# A nanobody at the helix and strand of a dehydratase

The starting design was a 126-residue nanobody set against 4a-hydroxytetrahydrobiopterin dehydratase from Tautonia. All structures and outcomes here were computed, so statements about binding reflect the predicted interface and have not been tested experimentally.

Target: MAKLRDDEIQARLASIRGWEHLGDMLVRTWQFASARRALEFVVQARGVSDRIGHYPEVVLGFRTVRIELNSRADGGLTEKDFELAAELNALPDDR

Starting design: EVQLVESGGGLVQAGDSLRLSCTASGRLSSNYFMAWFRQAPGKEREFVSVIDLSSGDTDYADSVRGRFSISADSAKNTVYLQMNSLKPEDTAVYYCAVFNPRSTLRGNLDAYLFHWGQGTQVTVSS

Modelled complex:
């Protein structure tokens, strides 16, 4: 997968609301009403990751989930990072 | 590597109380979450309660809220579940679990995000 240039990254950030470009990663944190809902979200995010074949790092807070996307094996962010970010944005996160 | 041992299960009558304990062997970070789940015969494992070891913040399944109380003694590496006003519907194997706050979603999720105990049986007769 080809590494994206900085201008390509900036252009694509507009398509993934709530995500930040931080170093060599895309990051987003979801807030939940309960710890149970945060845990359910992690399970759903795994399902998405399996479908796409790209896997994030997860930081689990008590009622929060932070997802960190990277393609360090490709030398930087790729289209797969943005594809996964968009699919994660489509998950129901208000349950 | 963390190992979890539950204890305190038993046979009681409806309305009785029980206190479950879960002791972690090995090193736990203060930023871990520890939880209780339960599994009744023929049913899926369901969430019961969770505690944030760093803040003491807690959460409960609606079915046990107001009756069950989770607490921790970090000096003893132990989490407790105080179960009051027990009902026959509370009959299950109760499992302690610990959640790693940072993990990858690649691979076996139970192996990387959760560590489970072997369970302790609680039976509530009517």
């Amino acid at each position: 997968m080809a590494k994206l240039r900085d201008d390509e990254i900036q252009a694509r950030l507009a398509s993934i609301r709530g995500w930040e470009h931080l170093g060599d990663m895309l990051v987003r944190t979801w807030q939940f009403a309960s710890a149970r809902r945060a845990l359910e979200f992690v399970v759903q995010a795994r399902g998405v990751s399996d479908r796409i074949g790209h896997y994030p790092e997860v930081v689990l807070g008590f009622r929060t989930v932070r997802i960190e996307l990277n393609s360090r094996a490709d030398g930087g962010l790729t289209e797969k990072d943005f594809e996964l970010a968009a699919e994660l944005n489509a998950l129901p996160d208000d349950r | 590597e963390v190992q979890l041992v539950e204890s305190g299960g038993g046979l009681v009558q409806a309305g009785d109380s029980l206190r479950l304990s879960c002791t972690a062997s090995g090193r736990l970070s203060s930023n871990y979450f520890m939880a209780w789940f339960r599994q009744a015969p023929g049913k899926e494992r369901e969430f019961v309660s969770v505690i944030d070891l760093s803040s003491g913040d807690t959460d409960y399944a609606d079915s046990v809220r107001g009756r069950f109380s989770i607490s921790a003694d970090s000096a003893k590496n132990t989490v407790y579940l105080q179960m009051n006003s027990l009902k026959p519907e509370d009959t299950a194997v109760y499992y302690c679990a610990v959640f790693n706050p940072r993990s990858t979603l690649r691979g076996n999720l139970d192996a990387y995000l959760f560590h489970w105990g072997q369970g302790t049986q609680v039976t509530v007769s009517s």

Numbering is sequential along each chain, with no antibody scheme. The binder's CDR3 ran beside a target strand, with Pro101 and Ser103 making backbone hydrogen bonds to target Leu60 and Val58. Binder Leu105 lay between that strand and a helix, against target Ala45, Arg46, Pro56 and Val58, while binder Phe99 touched target Leu39 and Leu60. CDR1 and CDR2 gathered around target Phe62, and binder Asp59 hydrogen-bonded to the backbone of target Ala35.

Each candidate carried substitutions in the binder and was compared with the template, the best design up to that point.

## 1. Positions 101 and 114

Changing Pro101 to Val and Phe114 to Tyr, both in CDR3, was predicted to boost binding. Valine kept the backbone bond to target Leu60. Tyr114 settled against target Val42, Val43 and Arg46, where phenylalanine had made no steady contact. Better coverage of the helix may have outweighed a lost salt bridge to target Arg63, though neither substitution was tested alone. This candidate became the template.

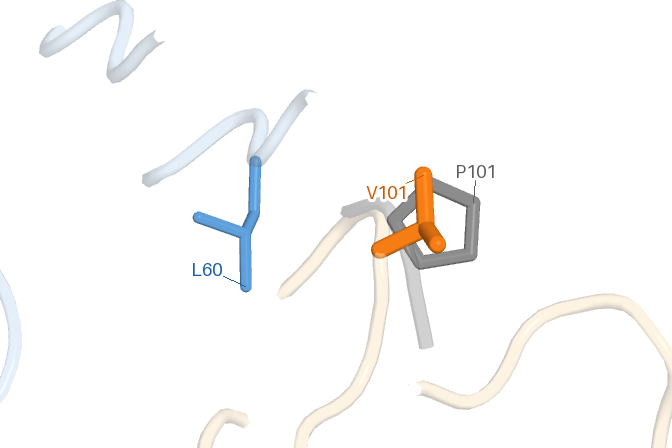
Pro101 to Val beside target Leu60, with the old side chain gray, the new one orange and target residues blue. Dashes in these pictures mark polar contacts in a single prediction; some don't hold up in repeat predictions, and the text doesn't count them.

## 2. Positions 50 and 105

Val50 to Leu in CDR2, with Leu105 to Phe in CDR3, gave a far poorer predicted binder. Leu50 added target Ala35 to valine's contacts, but Phe105 only grazed target Tyr55 and Pro56, which leucine had rested against. Binder Phe99 also lost target Val42 and Leu60, suggesting that the extra bulk unsettled CDR3.

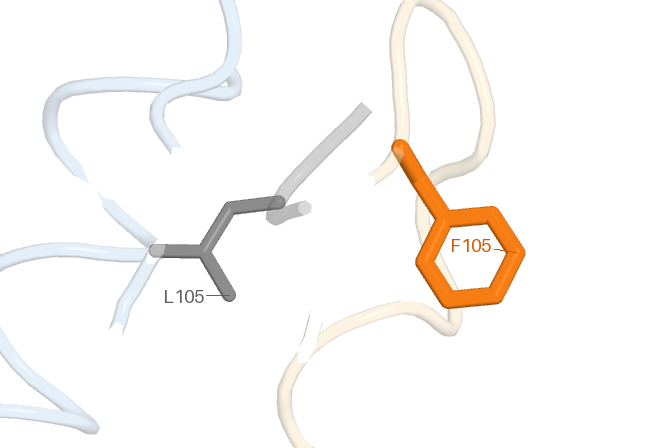
Leu105 to Phe, with the old binder laid onto the new pose and no target residue close enough to draw.

## 3. Positions 33, 52 and 57

With Phe33 to Tyr, Asp52 to Glu and Asp57 to Val, computed binding fell sharply. All had bordered target Phe62. Tyr33 gained a hydrogen bond to its backbone and Val57 stayed against it, but Glu52 and binder Val50 lost touch. Binder Asp59 also lost its bond to target Ala35, so the new bond apparently did not offset a looser CDR2.

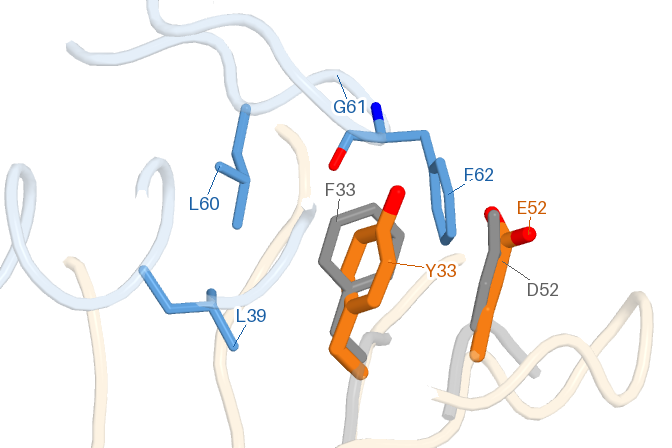
Phe33 to Tyr and Asp52 to Glu near target Leu39, Leu60, Gly61 and Phe62.

## 4. Position 103

Ser103 to Leu, alone, was predicted to diminish binding greatly. Leucine touched target Val58, but serine's backbone hydrogen bond to that residue disappeared. A bulky side chain probably kept the main chains from pairing.

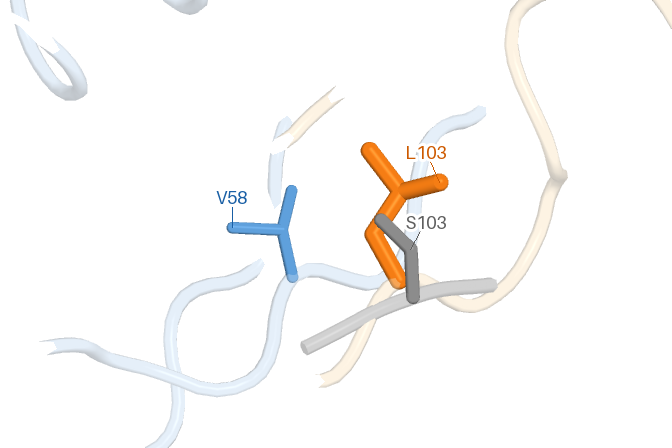
Ser103 to Leu beside target Val58.

## 5. Position 103

Ser103 to Gly made a much better predicted binder. The backbone bond to target Val58 survived, while binder Leu105 gained target Ala45, Arg106 gained target Tyr55, and Tyr112 hydrogen-bonded to target Arg46. Binder Phe99 gave up some helix contact. With glycine ahead of serine and leucine well behind, this position seemed to reward a close, flexible backbone. Gly103 was carried into the template.

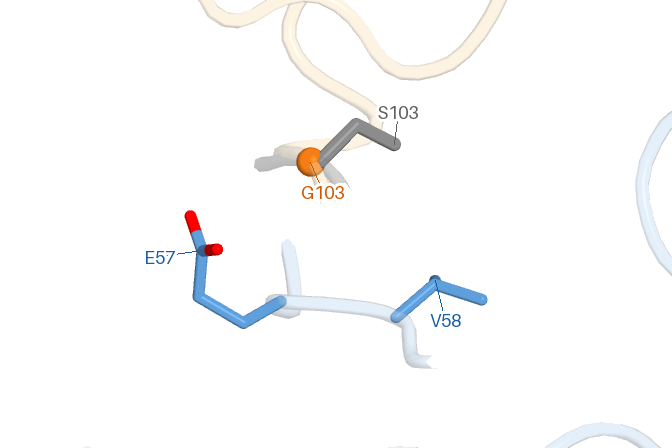
Ser103 to Gly beside target Glu57 and Val58.

## 6. Positions 57, 59 and 101

Computed binding dropped steeply for Asp57 to Asn, Asp59 to Met and Val101 to Ile. No reliable placement emerged, leaving no new contacts to read. Asp59 had hydrogen-bonded to the backbone of target Ala35 and Arg36. A carboxylate suits the exposed amides at the start of a helix, and methionine is a poor stand-in, making this one plausible cause.

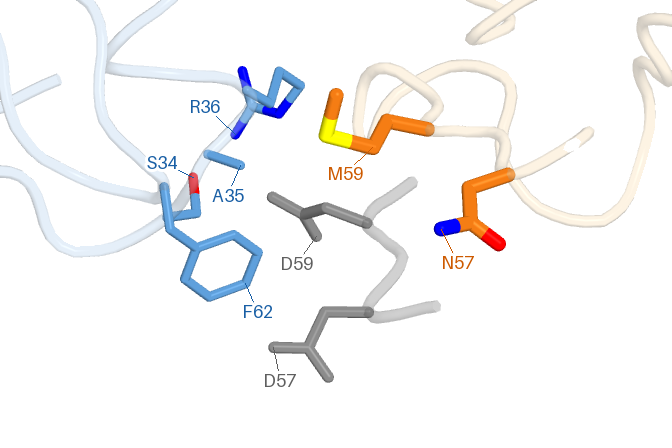
Asp59 to Met and Asp57 to Asn with target Ser34, Ala35, Arg36 and Phe62.

## 7. Positions 59, 104 and 114

Combining Asp59 to Pro, Thr104 to Tyr and Tyr114 to Phe yielded a far poorer predicted binder. Its position on the target was again uncertain. Thr104 had only brushed the target, and Tyr114 had touched target Val42. Losing Asp59 was common to this candidate and the previous one, which hinted at its importance without isolating it.

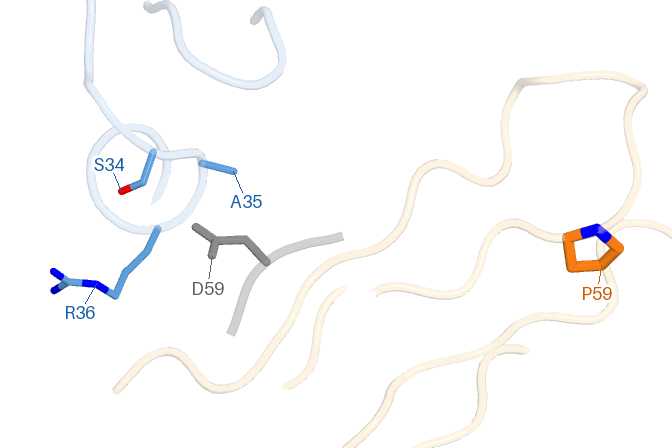
Asp59 to Pro near target Ser34, Ala35 and Arg36, with the variant laid onto the earlier design's pose.

## 8. Positions 101, 103 and 106

Val101 to Pro, Gly103 to Ser and Arg106 to Ser together lowered computed binding. The backbone bonds to the strand held, but Ser106 lost arginine's contact with target Tyr55, and binder Leu105 slipped from target Ala45 and Val58. This fitted the earlier preference for Gly103, although shortening residue 106 may have contributed.

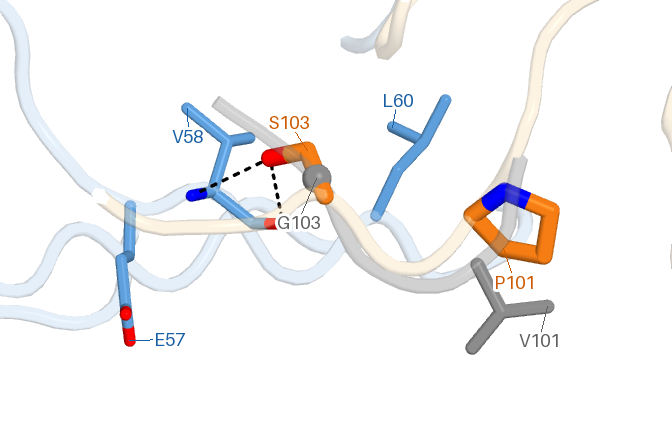
Val101 to Pro and Gly103 to Ser along target Glu57, Val58 and Leu60.

## 9. Positions 31, 101 and 114

For Asn31 to Ser in CDR1, Val101 to Pro and Tyr114 to Phe, computed binding went up. Residue 31 had no steady target contact in either form, and proline kept the bond to target Leu60. Whereas Tyr114 had touched target Val42, Phe114 also reached Val43 and Arg46, bonding to the latter through its own backbone. Binder Tyr112 left that arginine, and framework Trp116 joined target Val43.

All the substitutions entered the template. Since this reversed the first candidate's changes, the preference at 101 and 114 may depend on surrounding residues such as Gly103.

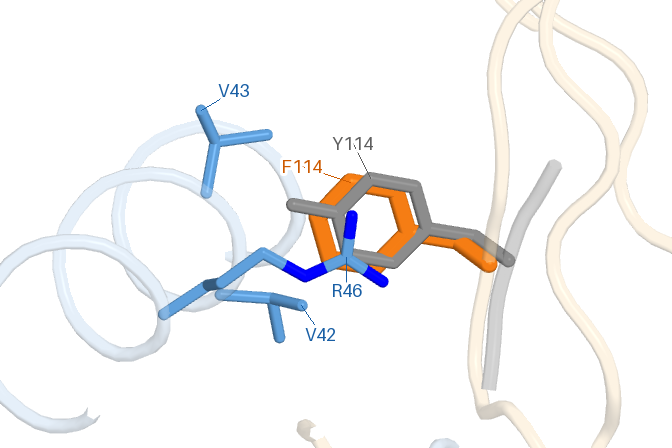
Tyr114 to Phe against target Val42, Val43 and Arg46.

## 10. Positions 101 and 114

Pro101 to Val with Phe114 to Ile was predicted to diminish binding severely. Valine preserved the strand bond, but isoleucine kept only target Val42, and the backbone bonds from binder residues 105 and 114 to target Arg46 vanished. Valine had served in earlier templates, so loss of the broad aromatic ring was the likelier cause.

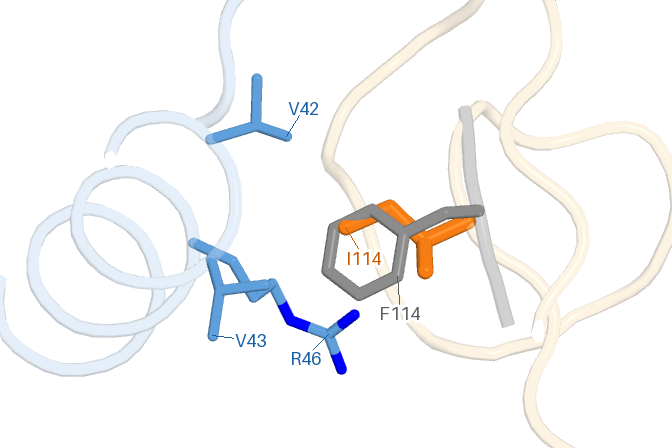
Phe114 to Ile with target Val42, Val43 and Arg46.

## 11. Positions 99 and 114

The candidate carrying Phe99 to Gly and Phe114 to Tyr was a much poorer predicted binder. It found no dependable pose. Phe99 had spanned target Leu39, Val42 and Leu60, and glycine would leave that hydrophobic patch uncovered. With Tyr114 tolerated earlier, suspicion fell mainly on position 99.

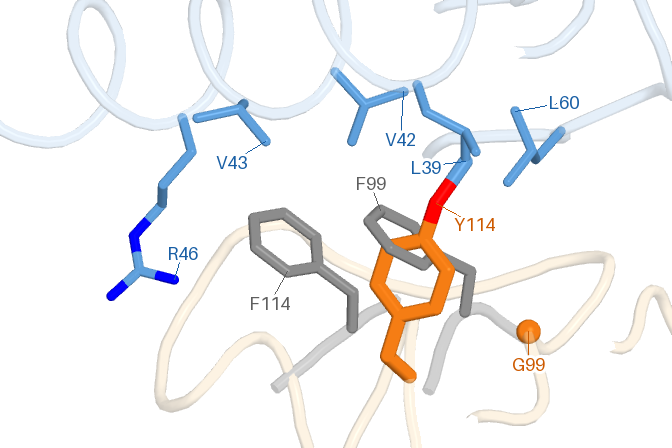
Phe114 to Tyr and Phe99 to Gly with target Leu39, Val42, Val43, Arg46 and Leu60.

## 12. Positions 101 and 106

Computed binding went far down with Pro101 to Trp and Arg106 to Trp. Trp101 retained the bond to target Leu60 and added contact with Val59, while Trp106 stayed against target Tyr55. Binder Phe114 lost its bond to target Arg46, but the contacts did not readily explain so large a decline.

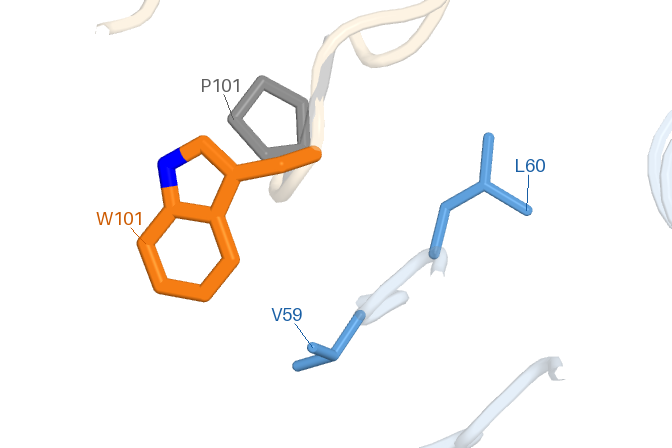
Pro101 to Trp beside target Val59 and Leu60.

## 13. Positions 105 and 113

Leu105 to Ser and Leu113 to Ile, both in CDR3, made a poorer predicted binder. Ile113 kept leucine's contacts with target Val42 and Val58. Ser105 touched only target Tyr55, giving up the site between helix and strand and its hydrogen bonds. New contacts from binder Thr104 and Tyr112 may have cushioned the loss.

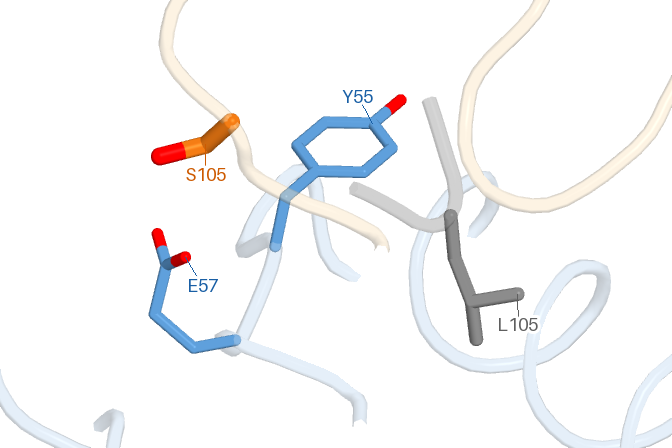
Leu105 to Ser near target Tyr55 and Glu57, with the old binder laid onto the new pose.

## 14. Positions 50 and 105

Substituting Val50 to Asn and Leu105 to Thr was predicted to diminish binding heavily. The nanobody adopted a different pose, with Asn50 away from target Leu39 and Phe62, and Thr105 pairing with the backbone of target Leu60 instead of Pro56. Making both hydrophobic anchors polar probably removed much of what held the original arrangement.

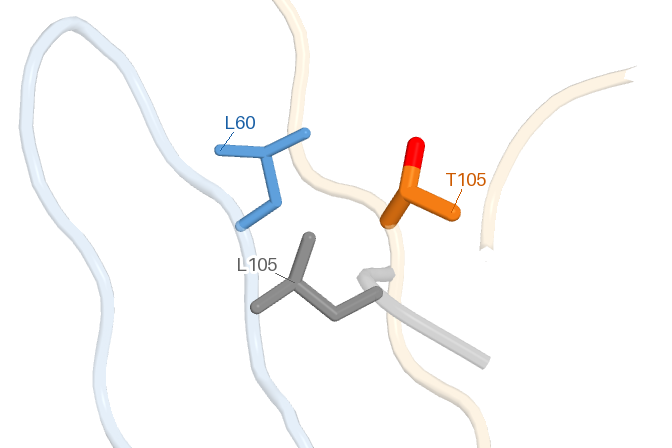
Leu105 to Thr near target Leu60, with the old binder laid onto the new pose.

## 15. Positions 102 and 114

Arg102 to Ile plus Phe114 to Trp sent computed binding steeply down. Residue 102 merely skimmed the target strand before and after. Trp114 held target Val43 but lost Val42 and Arg46, and binder Leu113 also left Val42. The larger ring seemed to fit the helix poorly, though the loss of Arg102 could also have mattered.

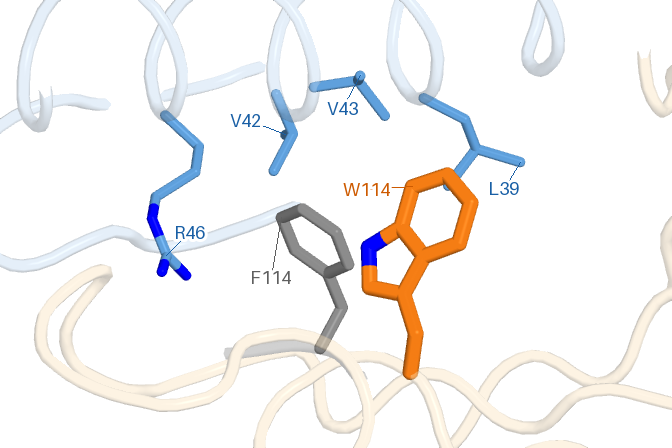
Phe114 to Trp with target Leu39, Val42, Val43 and Arg46.

## 16. Positions 105 and 106

A far poorer predicted binder resulted from Leu105 to Trp and Arg106 to Asn. Tryptophan covered leucine's site and extended to target Ser49 and Tyr55, but lacked its backbone's hydrogen bonds to target Arg46 and Pro56. Asn106 scarcely reached target Tyr55. Wider contact apparently could not replace a well-seated backbone.

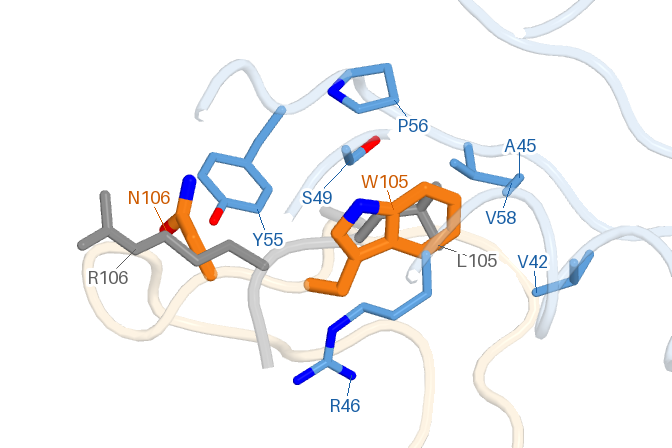
Leu105 to Trp and Arg106 to Asn among target Val42, Ala45, Arg46, Ser49, Tyr55, Pro56 and Val58.

## 17. Positions 57 and 113

Asp57 to Glu and Leu113 to Lys were predicted to diminish binding greatly. Glu57 formed a salt bridge with target Arg63, and Lys113 bonded to the backbone of target Val58. However, lysine lost target Val42, and neighbouring binder Phe114 let go of target Arg46. A charge on this nonpolar surface probably cost more than the polar contacts returned.

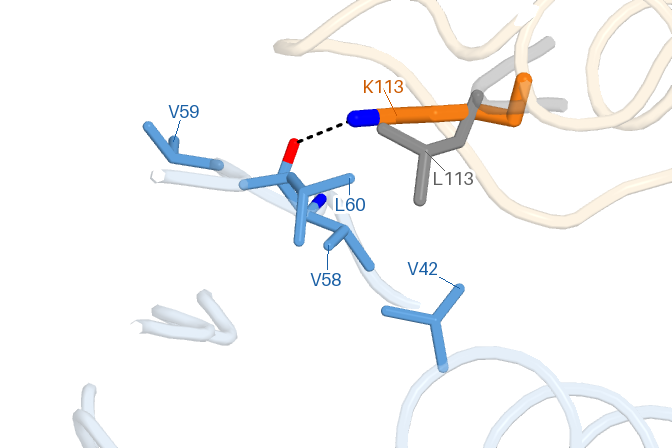
Leu113 to Lys near target Val42, Val58, Val59 and Leu60.

## 18. Positions 35, 52 and 105

With binder Ala35 to Arg, Asp52 to Arg and Leu105 to Gln, computed binding fell a long way. The pose shifted. Arg35, replacing an alanine that hardly met the target, bonded to the backbone of target Leu60 and Gly61, and Arg52 stayed against target Phe62. Gln105 abandoned leucine's site, and framework Phe47 left target Arg36 and Leu39. Crowding by arginine and loss of the leucine were both plausible causes.

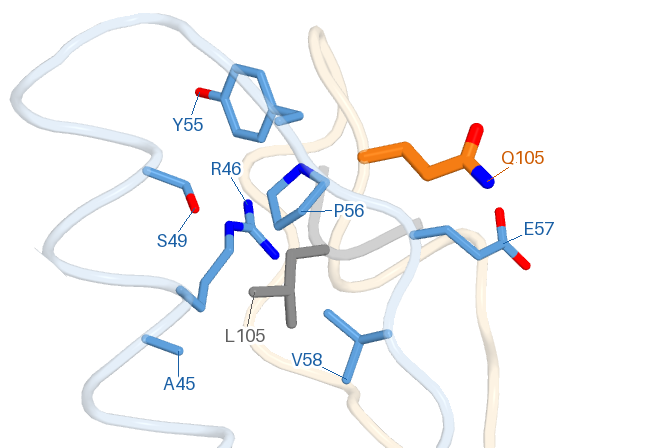
Leu105 to Gln with target Ala45, Arg46, Ser49 and Tyr55 through Val58.

## 19. Position 99

Phe99 to Val, by itself, produced a far poorer predicted binder. Valine lost target Val42 and hardly reached Leu39 and Leu60, while binder Phe37, Phe47 and Leu113 each shed a helix contact. Hydrophobicity alone seemed insufficient without the ring's reach.

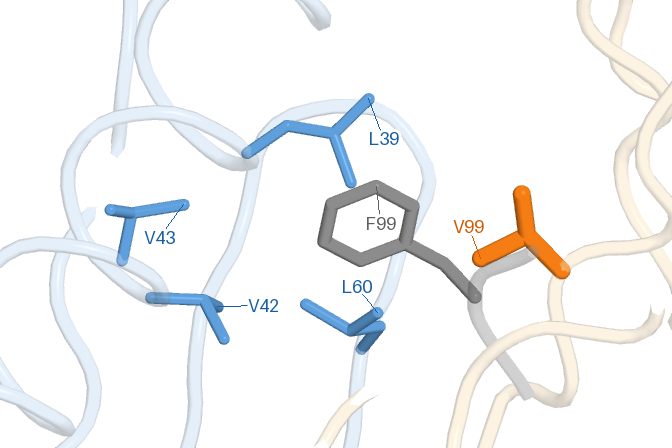
Phe99 to Val with target Leu39, Val42, Val43 and Leu60.

## What the target wants

The best design was candidate 9, a far better predicted binder than the start, with a confidently modelled interface. Its only net substitutions were Asn31 to Ser and Ser103 to Gly, and only the latter was tested alone.

Final design: EVQLVESGGGLVQAGDSLRLSCTASGRLSSSYFMAWFRQAPGKEREFVSVIDLSSGDTDYADSVRGRFSISADSAKNTVYLQMNSLKPEDTAVYYCAVFNPRGTLRGNLDAYLFHWGQGTQVTVSS

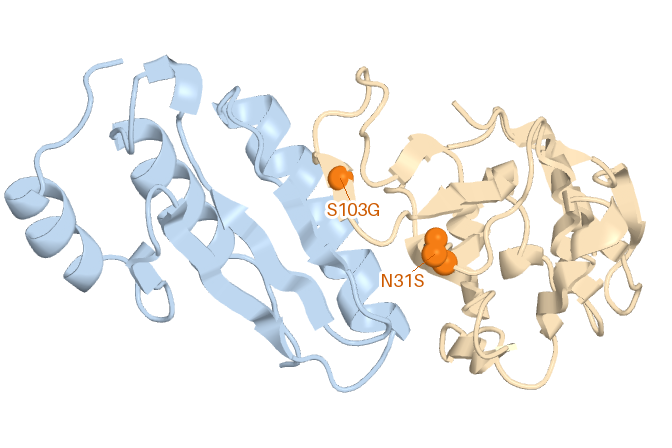
The final complex, with the target pale blue, the binder pale orange and side chains that differ from the start as orange spheres.

The predictions favored a CDR3 that paired closely with the target strand, using proline or valine at 101 and glycine at 103. Beside it, they favored Phe99 across target Leu39, Val42 and Leu60, Leu105 between helix and strand, and a nonpolar residue at 113. Phe114 suited target Val42, Val43 and Arg46, with tyrosine workable in earlier templates. They also supported keeping Arg106 against target Tyr55, Phe33 and Val50 around target Phe62, and Asp59 at the start of the helix. Only the preferences at 99 and 103 rested on single substitutions.

The predictions disfavored bulk at 103, a smaller residue at 99, polar or aromatic replacements at 105, a charge at 113, and isoleucine or tryptophan at 114. Extra salt bridges and hydrogen bonds did not rescue candidates that disturbed the hydrophobic fit or the backbone pairing.